Side-chain substitutions in a minibinder against a TetR/AcrR family regulator

The target is a bacterial TetR/AcrR family transcriptional regulator: MGSMSERAPAGEARPDQRLVRGERSRRSITRHAVDIASAEGLNGLSIGRLAADLGLSKSGVQTLFGTKEALQLAVVESADEQFAEAVVRPAMDEPEGAARVRALIEGWITYATTPLFAGGCFWSQNLPEFDSRPGRVRDALFAQHRNWLDLIAGELRYAVDAGEIAGVDPELAAFQIAAVLAAANCAVRVGDDDAVRKARLVVGGLLRPLG

The starting design is a minibinder of 94 residues: SRSRRRRARQRFIKKQTRKRIKLLLKEVDKDSDVAKFLRQLRKIANKPKIDKEDAEKLLKKIIKEFKKVAEGGDNEEDERILISAIVMVRLLLR

Backbone model:
């Protein structure tokens, strides 16, 4: 009977297994907290409320996240990771420029209306809620929004430079696209299903080929 | 009005719940326990008015199964789906 084989799994595996389980549970709970925040906002999200909503002990959730701010930041990061996986990464398979912009926009529409998150677009819900709340959560949300605008503007700039589209200012057009998509998300939430068609028409107008 | 806005919100959440359930049911074993919970949730979401008693009973069952799966630790996909179901029921109840 080998004493090492019987002891090594119990002693060393317990700390490693507990750490791995804790991180997996944290990730799983964070992903679903994104759903809650997409529908109801980050401001009302707390350790105690998350525990109650999911039927978990408050102390268990406290151990996973620490503070309300840490929970909120984890949720913001998880939303961005899920968005990048669902929308950004697939669009990178398209050629730079107009084709990639079209893929980004259609991917966004699918993300908001399928939907990926229970409440639709996470940022449409949470940016207005935090625009007057200085702090790390506000900074993270607005950095992610700027990255999205910069991504669209960069692809539009490539499209203009390559002669694929004309008559657009890339930064202004990225702003227009983001604004129209946010408006469509809001309109869909109140029952205006035609808003997506309107958003596609606006984007189509901005992406007209050179003449 | 508040009443009109509340009814619009409820219709939106029901519509989103039905869409998400349809996608999740394509991903799971149709004979699995998680598939059974998703079909029960679909029935609740399809009713014109949410039967709160039925939703609360289902919520308790899903939470119990989530805790069992989470403690076992070897089915991350079921854990993910069960938490998603909990959130969907919670949103329907509000």
């Amino acid at each position: 009977m080998g004493s090492m084989s019987e002891r090594a799994p119990a002693g060393e595996a317990r700390p490693d297994q507990r750490l791995v389980r804790g991180e997996r549970s944290r990730r799983s709970i964070t992903r679903h907290a994104v759903d809650i925040a997409s529908a109801e906002g980050l401001n009302g999200l707390s350790i105690g409320r998350l525990a109650a909503d999911l039927g978990l002990s408050k102390s268990g959730v406290q151990t996973l996240f620490g503070t309300k701010e840490a929970l909120q930041l984890a949720v913001v990061e998880s939303a961005d990771e899920q968005f990048a996986e669902a929308v950004v990464r697939p669009a990178m398979d398209e050629p730079e420029g107009a084709a990639r912009v079209r893929a980004l926009i259609e991917g966004w529409i699918t993300y908001a209306t399928t939907p990926l998150f229970a409440g639709g677009c996470f940022w449409s819900q949470n940016l207005p809620e935090f625009d007057s709340r200085p702090g790390r959560v506000r900074d993270a949300l607005f950095a992610q929004h700027r990255n999205w605008l910069d991504l669209i503007a960069g692809e539009l700039r490539y499209a203009v430079d390559a002669g694929e589209i004309a008559g657009v200012d890339p930064e202004l057009a990225a702003f227009q696209i983001a604004a129209v998509l946010a408006a469509a998300n809001c309109a869909v939430r109140v029952g205006d299903d035609d808003a997506v068609r309107k958003a596609r028409l606006v984007v189509g107008g901005l992406l007209r080929p050179l003449g | 009005s508040r009443s009109r806005r509340r009814r619009a919100r409820q219709r939106f959440i029901k519509k989103q719940t039905r869409k998400r359930i349809k996608l999740l049911l394509k991903e799971v074993d149709k004979d699995s326990d998680v598939a059974k919970f998703l079909r029960q949730l679909r029935k609740i979401a399809n009713k014109p008015k949410i039967d709160k008693e039925d939703a609360e009973k289902l919520l308790k069952k899903i939470i119990k199964e989530f805790k069992k799966v989470a403690e076992g630790g070897d089915n991350e996909e079921d854990e993910r789906i069960l938490i998603s179901a909990i959130v969907m029921v919670r949103l329907l109840l509000r």

Nothing here has been measured; the structures and outcomes alike come from computational prediction.

The site has two neighbouring parts. The binder's first helix lies along a target loop running from Thr114 to Gly120, while its Arg9 and Arg20 form salt bridges with target Glu40 and Asp35. The binder's fourth helix rests on the target helix bearing Ser28, Ile29, His32 and Ile36 and, with the third helix, covers target Leu54, Gly55 and Leu56. Each round modifies the current lead, initially the starting design.

The first round examines arginine in place of Gln16, phenylalanine in place of Leu23 and valine in place of Ala70. Predicted binding is greatly diminished. In the lead, Gln16 rests against target Pro115 and Leu23 against target Thr114, while Ala70 has no consistent partner. The variant cannot be placed reliably on the target, and no single substitution can be blamed.

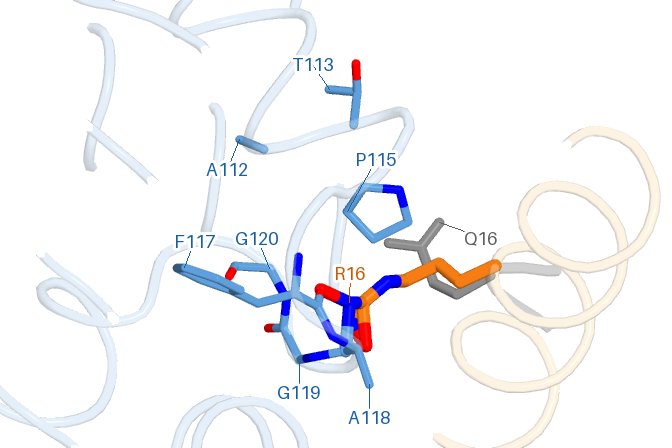
Arginine in place of Gln16 near target Pro115, Phe117 and Ala118, with the old side chain gray, the new one orange and target residues blue. In every panel, a dashed line is a polar contact in that particular model; the text counts only contacts that most of the models share.

Next come glutamate in place of Ala8 and tyrosine in place of Gly73. The modelled interface is about as good as that of the current lead, which stays. Position 8, in the first helix, only grazes the target either way. The loop residue Gly73 makes a backbone hydrogen bond to target Arg24; the tyrosine instead lies against target Arg21, and binder Gly72 picks up the bond to Arg24. That handover may be why little changes.

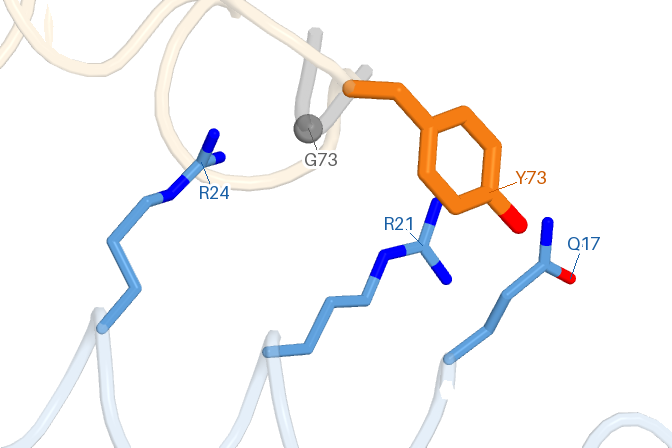
Tyrosine in place of Gly73, with target Gln17, Arg21 and Arg24.

With tryptophan in place of Phe12, proline in place of Glu76 and tyrosine in place of Ile83, predicted affinity declines sharply. Phe12 ordinarily meets target Gly119 and Arg189, Glu76 meets target Arg24, and Ile83 sits among target Ser28, Ile29 and His32. No dependable binding mode emerges. Proline could disturb the fourth helix and either larger ring could crowd the interface, but these possibilities are not separated.

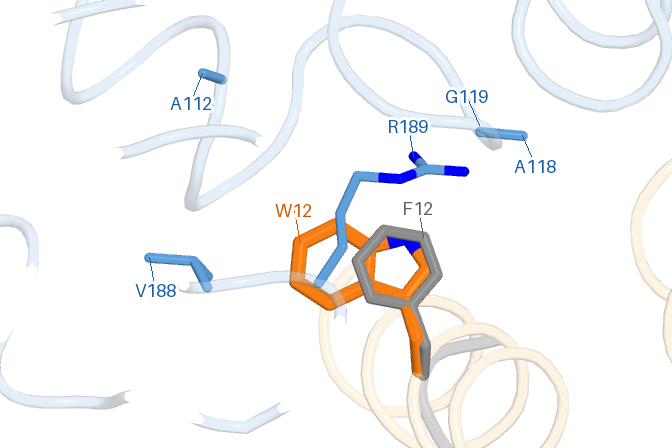
Tryptophan in place of Phe12, with target Gly119, Val188 and Arg189.

After putting valine in place of Arg20 and leucine in place of Ile83, computed binding deteriorates badly, and the binder's position becomes uncertain. Valine cannot reproduce the salt bridge to target Asp35, and may not reach target Pro115 and Ala118 as arginine does. Leucine keeps the size of Ile83 but moves its branch, possibly spoiling the fit beside target His32. Either could be responsible.

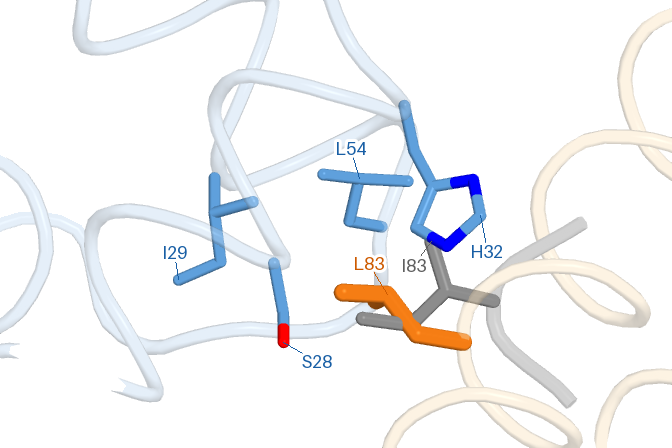
Leucine in place of Ile83, with target Ser28, Ile29, His32 and Leu54.

Here is what asparagine in place of Arg20 and tryptophan in place of Arg90 do: they lower expected affinity by a wide margin. In the lead, Arg90 hydrogen-bonds from the fourth helix to the backbone of target Ala52 and Asp53. The variant gives no trustworthy complex, but removing two long, positively charged donors near target Asp35 and Asp53 is a plausible cost.

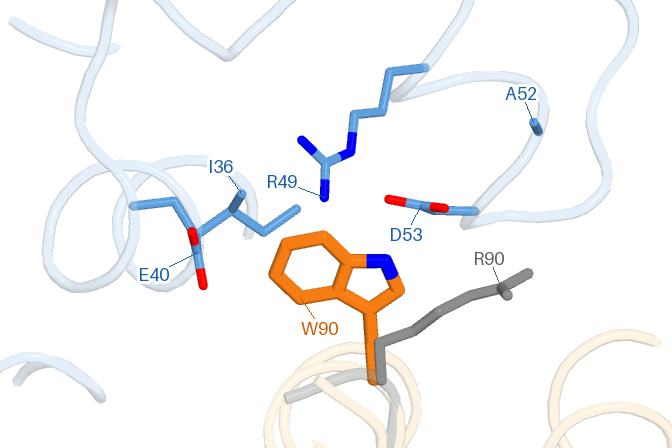
Tryptophan in place of Arg90, with target Arg49, Ala52 and Asp53.

The next round examines tyrosine in place of Phe12 and leucine in place of Ala70. Predicted binding is essentially unaffected. The tyrosine keeps the ring's contacts with target Gly119 and Arg189, adds target Val188 and hydrogen-bonds to the backbone of target Gly120. Leucine reaches from the third helix to target Ser25. The added contacts bring no clear advantage, and neither substitution is kept.

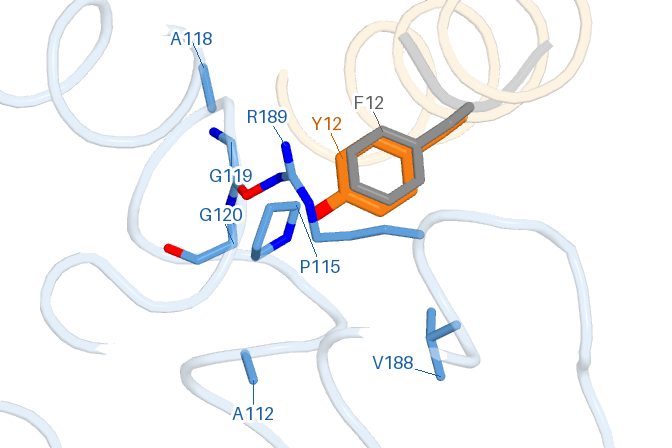
Tyrosine in place of Phe12, with target Gly119, Gly120, Val188 and Arg189.

With glutamine in place of Glu79, the interface is predicted to be worse than that of the current lead. This fourth-helix glutamate only brushes target Arg24, Ser25 and Ser28, yet the variant has no reliable placement. Such light contacts do not explain the result. Since glutamine has nearly the same shape, a longer-range attraction to target Arg24 may be what is lost.

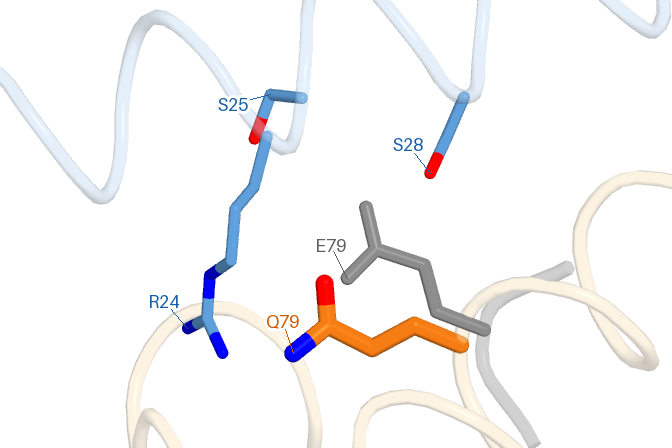
Glutamine in place of Glu79, with target Arg24, Ser25 and Ser28.

For methionine in place of Ala70, alanine in place of Gly73 and valine in place of Ile86, computed affinity holds about steady. Methionine adds contact with target Leu56 and a backbone hydrogen bond to target Arg24. Alanine preserves the loop's own bond to that arginine, and valine still touches target Leu54, as isoleucine does. The combination seems tolerated, but the starting design remains the lead.

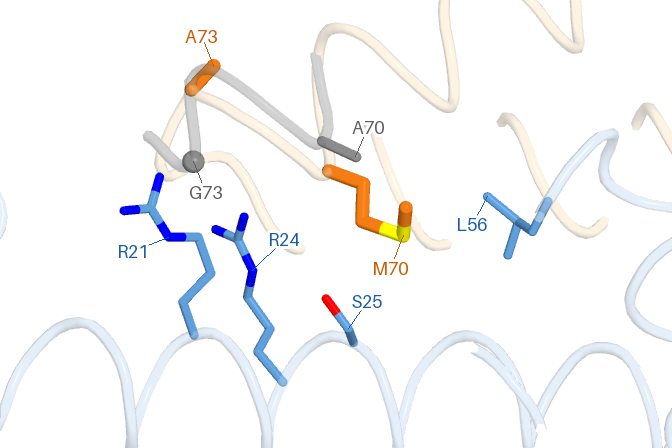
Methionine in place of Ala70 and alanine in place of Gly73, with target Arg21, Arg24, Ser25 and Leu56.

With glutamate in place of Arg80, predicted binding improves greatly. The arginine, on the fourth helix, scarcely reaches target Ser28, whereas glutamate hydrogen-bonds to both Ser28 and His32 of the target. A carboxylate can accept bonds from serine and histidine, and probably suits a target helix that also carries Arg24 and Arg31 better than another positive charge does. Binder Ile83 gives up its contact with target Ser28, apparently an affordable loss. This variant becomes the current lead.

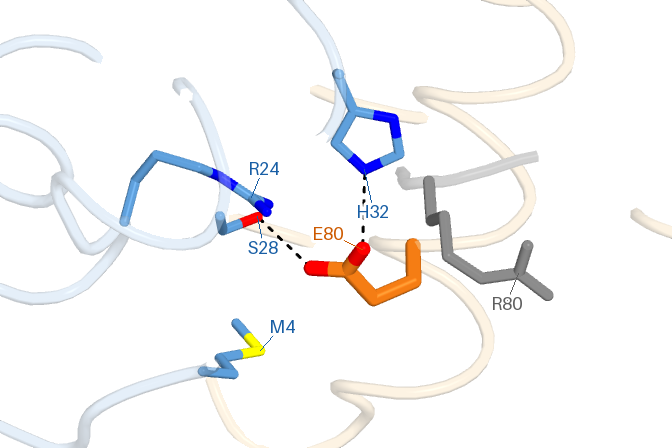
Glutamate in place of Arg80, with target Arg24, Ser28 and His32.

On that background, arginine in place of Ala70 and valine in place of Ile83 lower modelled affinity severely. Where alanine hardly touches the target, arginine hydrogen-bonds to target Ser25, and valine still meets target His32. However, binder Glu80 loses both of its new hydrogen bonds, and binder Lys19 leaves target Pro115. Those losses may outweigh the added bond.

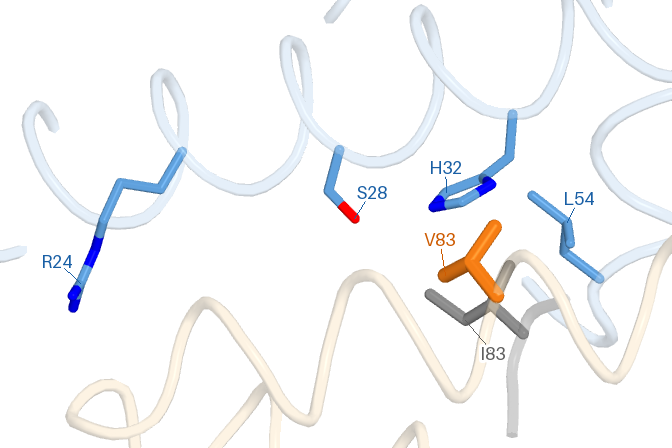
Valine in place of Ile83, with target Ser28, His32 and Leu54.

Valine in place of Ile83 is then examined alone. Predicted binding is again greatly diminished, so this substitution is harmful even without the arginine at position 70. Valine retains target His32 and even adds target Leu54, so the contacts do not account for the drop. The extra carbon of isoleucine may give a closer fit against the target helix.

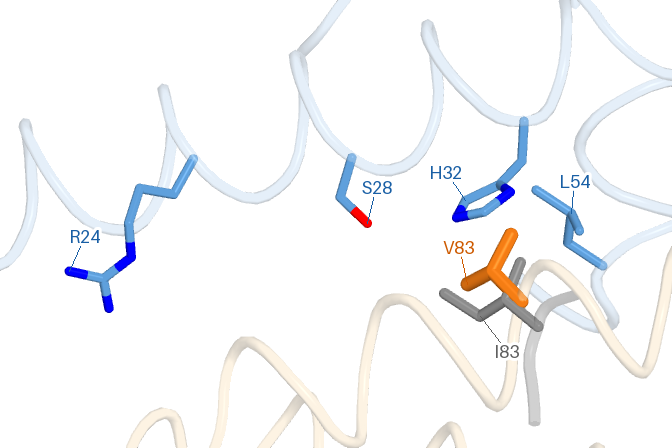
Valine in place of Ile83, beside target Arg24, Ser28, His32 and Leu54.

With phenylalanine in place of Ile83, arginine in place of Ile86 and glutamate in place of Arg94, the computed interface is far worse than that of the current lead. No convincing complex forms, and all three are suspects. The ring may crowd target His32, and arginine brings charge to a hydrophobic contact with target Leu54. The terminal Arg94 forms salt bridges with target Glu40 and Asp53; glutamate would probably repel both, even while relieving the like-charge approach to target Arg49.

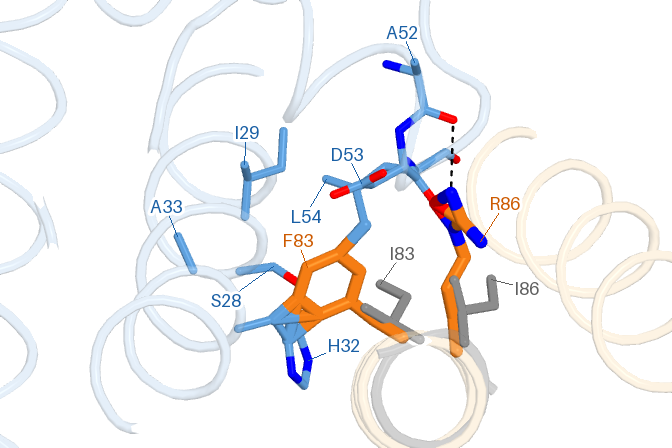
Phenylalanine in place of Ile83 and arginine in place of Ile86, with target Ile29, His32, Asp53 and Leu54.

For arginine in place of Gln16, tryptophan in place of Phe37 and isoleucine in place of Val87, predicted affinity improves, and all three are carried forward. Where glutamine simply rests on target Pro115, arginine also lies along target Phe117 and Ala118, hydrogen-bonds to the backbone of target Leu116 and forms a salt bridge with target Asp35. Isoleucine extends valine's contact with target Ile36 to target His32 and Leu54. Position 37, in the second helix, makes no lasting contact either way.

The binder also shifts, and its Lys15 trades a salt bridge with target Asp193 for a bond to the backbone of target Thr113. Positions 16 and 87 are plausible contributors, but neither is isolated. The same arginine appears in the unsuccessful first round, so its company evidently matters.

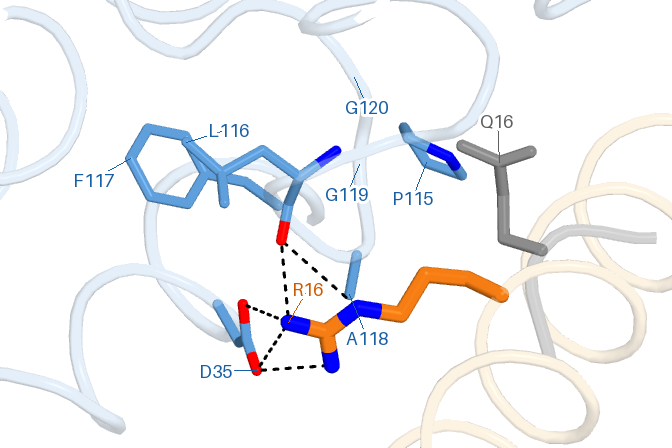
Arginine in place of Gln16, with target Asp35, Pro115, Leu116, Phe117 and Ala118.

After putting isoleucine in place of Leu59 and methionine in place of Ala70, both in the third helix, modelled binding improves, and the pair joins the current lead. Position 59 has no steady contact before or after. Methionine reaches target Ser25, which alanine does not, while binder Ile63 gains target Gly55 and binder Glu79 gains target Ser25. A flexible side chain may fill a gap here, but methionine brings no net gain in its earlier combination, so the background or Ile59 may matter too.

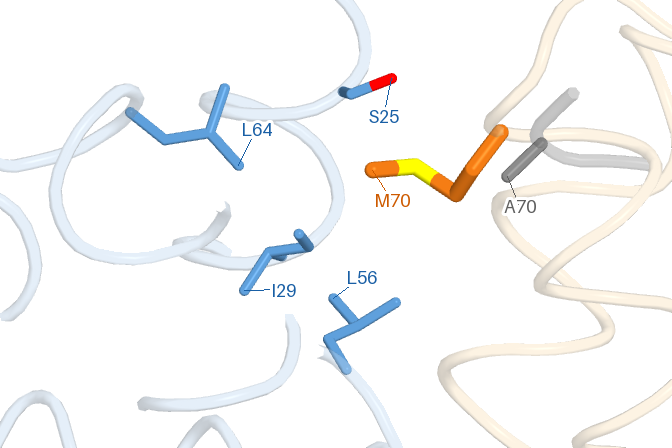
Methionine in place of Ala70, with target Ser25, Ile29 and Leu56.

Alanine in place of Leu91 lowers expected affinity steeply. The leucine, near the end of the fourth helix, lies against target Asp35, and alanine keeps no stable contact. The effect extends to the binder's first helix: Arg9 loses its salt bridge with target Glu40, Ala8 leaves target Val190, and Phe12 exchanges target Gly119 for Val188. The bulk of leucine may help seat both helices, and it is retained.

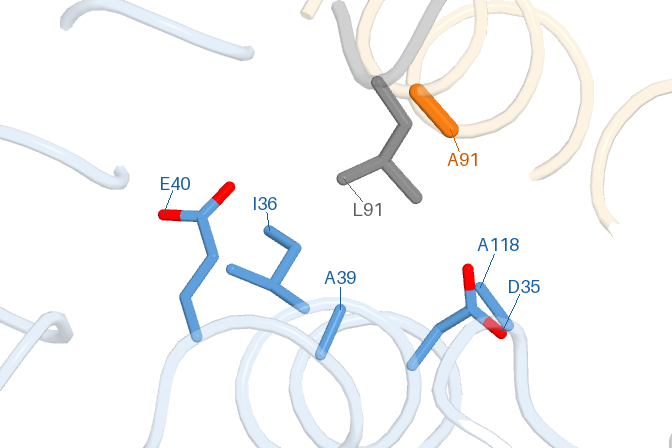
Alanine in place of Leu91, with target Asp35, Ile36, Ala39 and Glu40.

The best design overall carries Arg16, Trp37, Ile59, Met70, Glu80 and Ile87. It is predicted to bind far better than the start, with a confidently modelled interface. Its sequence is: SRSRRRRARQRFIKKRTRKRIKLLLKEVDKDSDVAKWLRQLRKIANKPKIDKEDAEKLIKKIIKEFKKVMEGGDNEEDEEILISAIIMVRLLLR

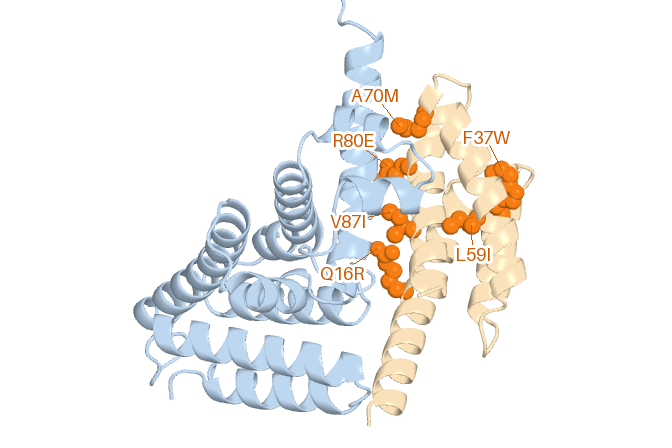
The whole final complex, with the target pale blue, the binder pale orange and the side chains that differ from the start as orange spheres.

The predictions favor a binder whose fourth helix fits closely around target His32. The clearest evidence, from single substitutions, supports glutamate at binder position 80, which in the final model bonds to target His32 and pairs with target Arg31, along with isoleucine at 83, leucine at 91 and a negative charge at 79. Binder Ile86 and Ile87 complete the hydrophobic surface against target Leu54 and Ile36.

With less certainty, since these positions change only in combinations, the predictions favor arginines at binder positions 16, 20, 90 and 94, on the side facing target Asp35, Glu40 and Asp53. They accept phenylalanine or tyrosine at 12 against the target loop, and methionine at 70 beside target Ser25. They disfavor shortening 83 or 91, neutralizing 79 and keeping arginine at 80, as well as combinations that remove interface arginines or put an aromatic ring at 83.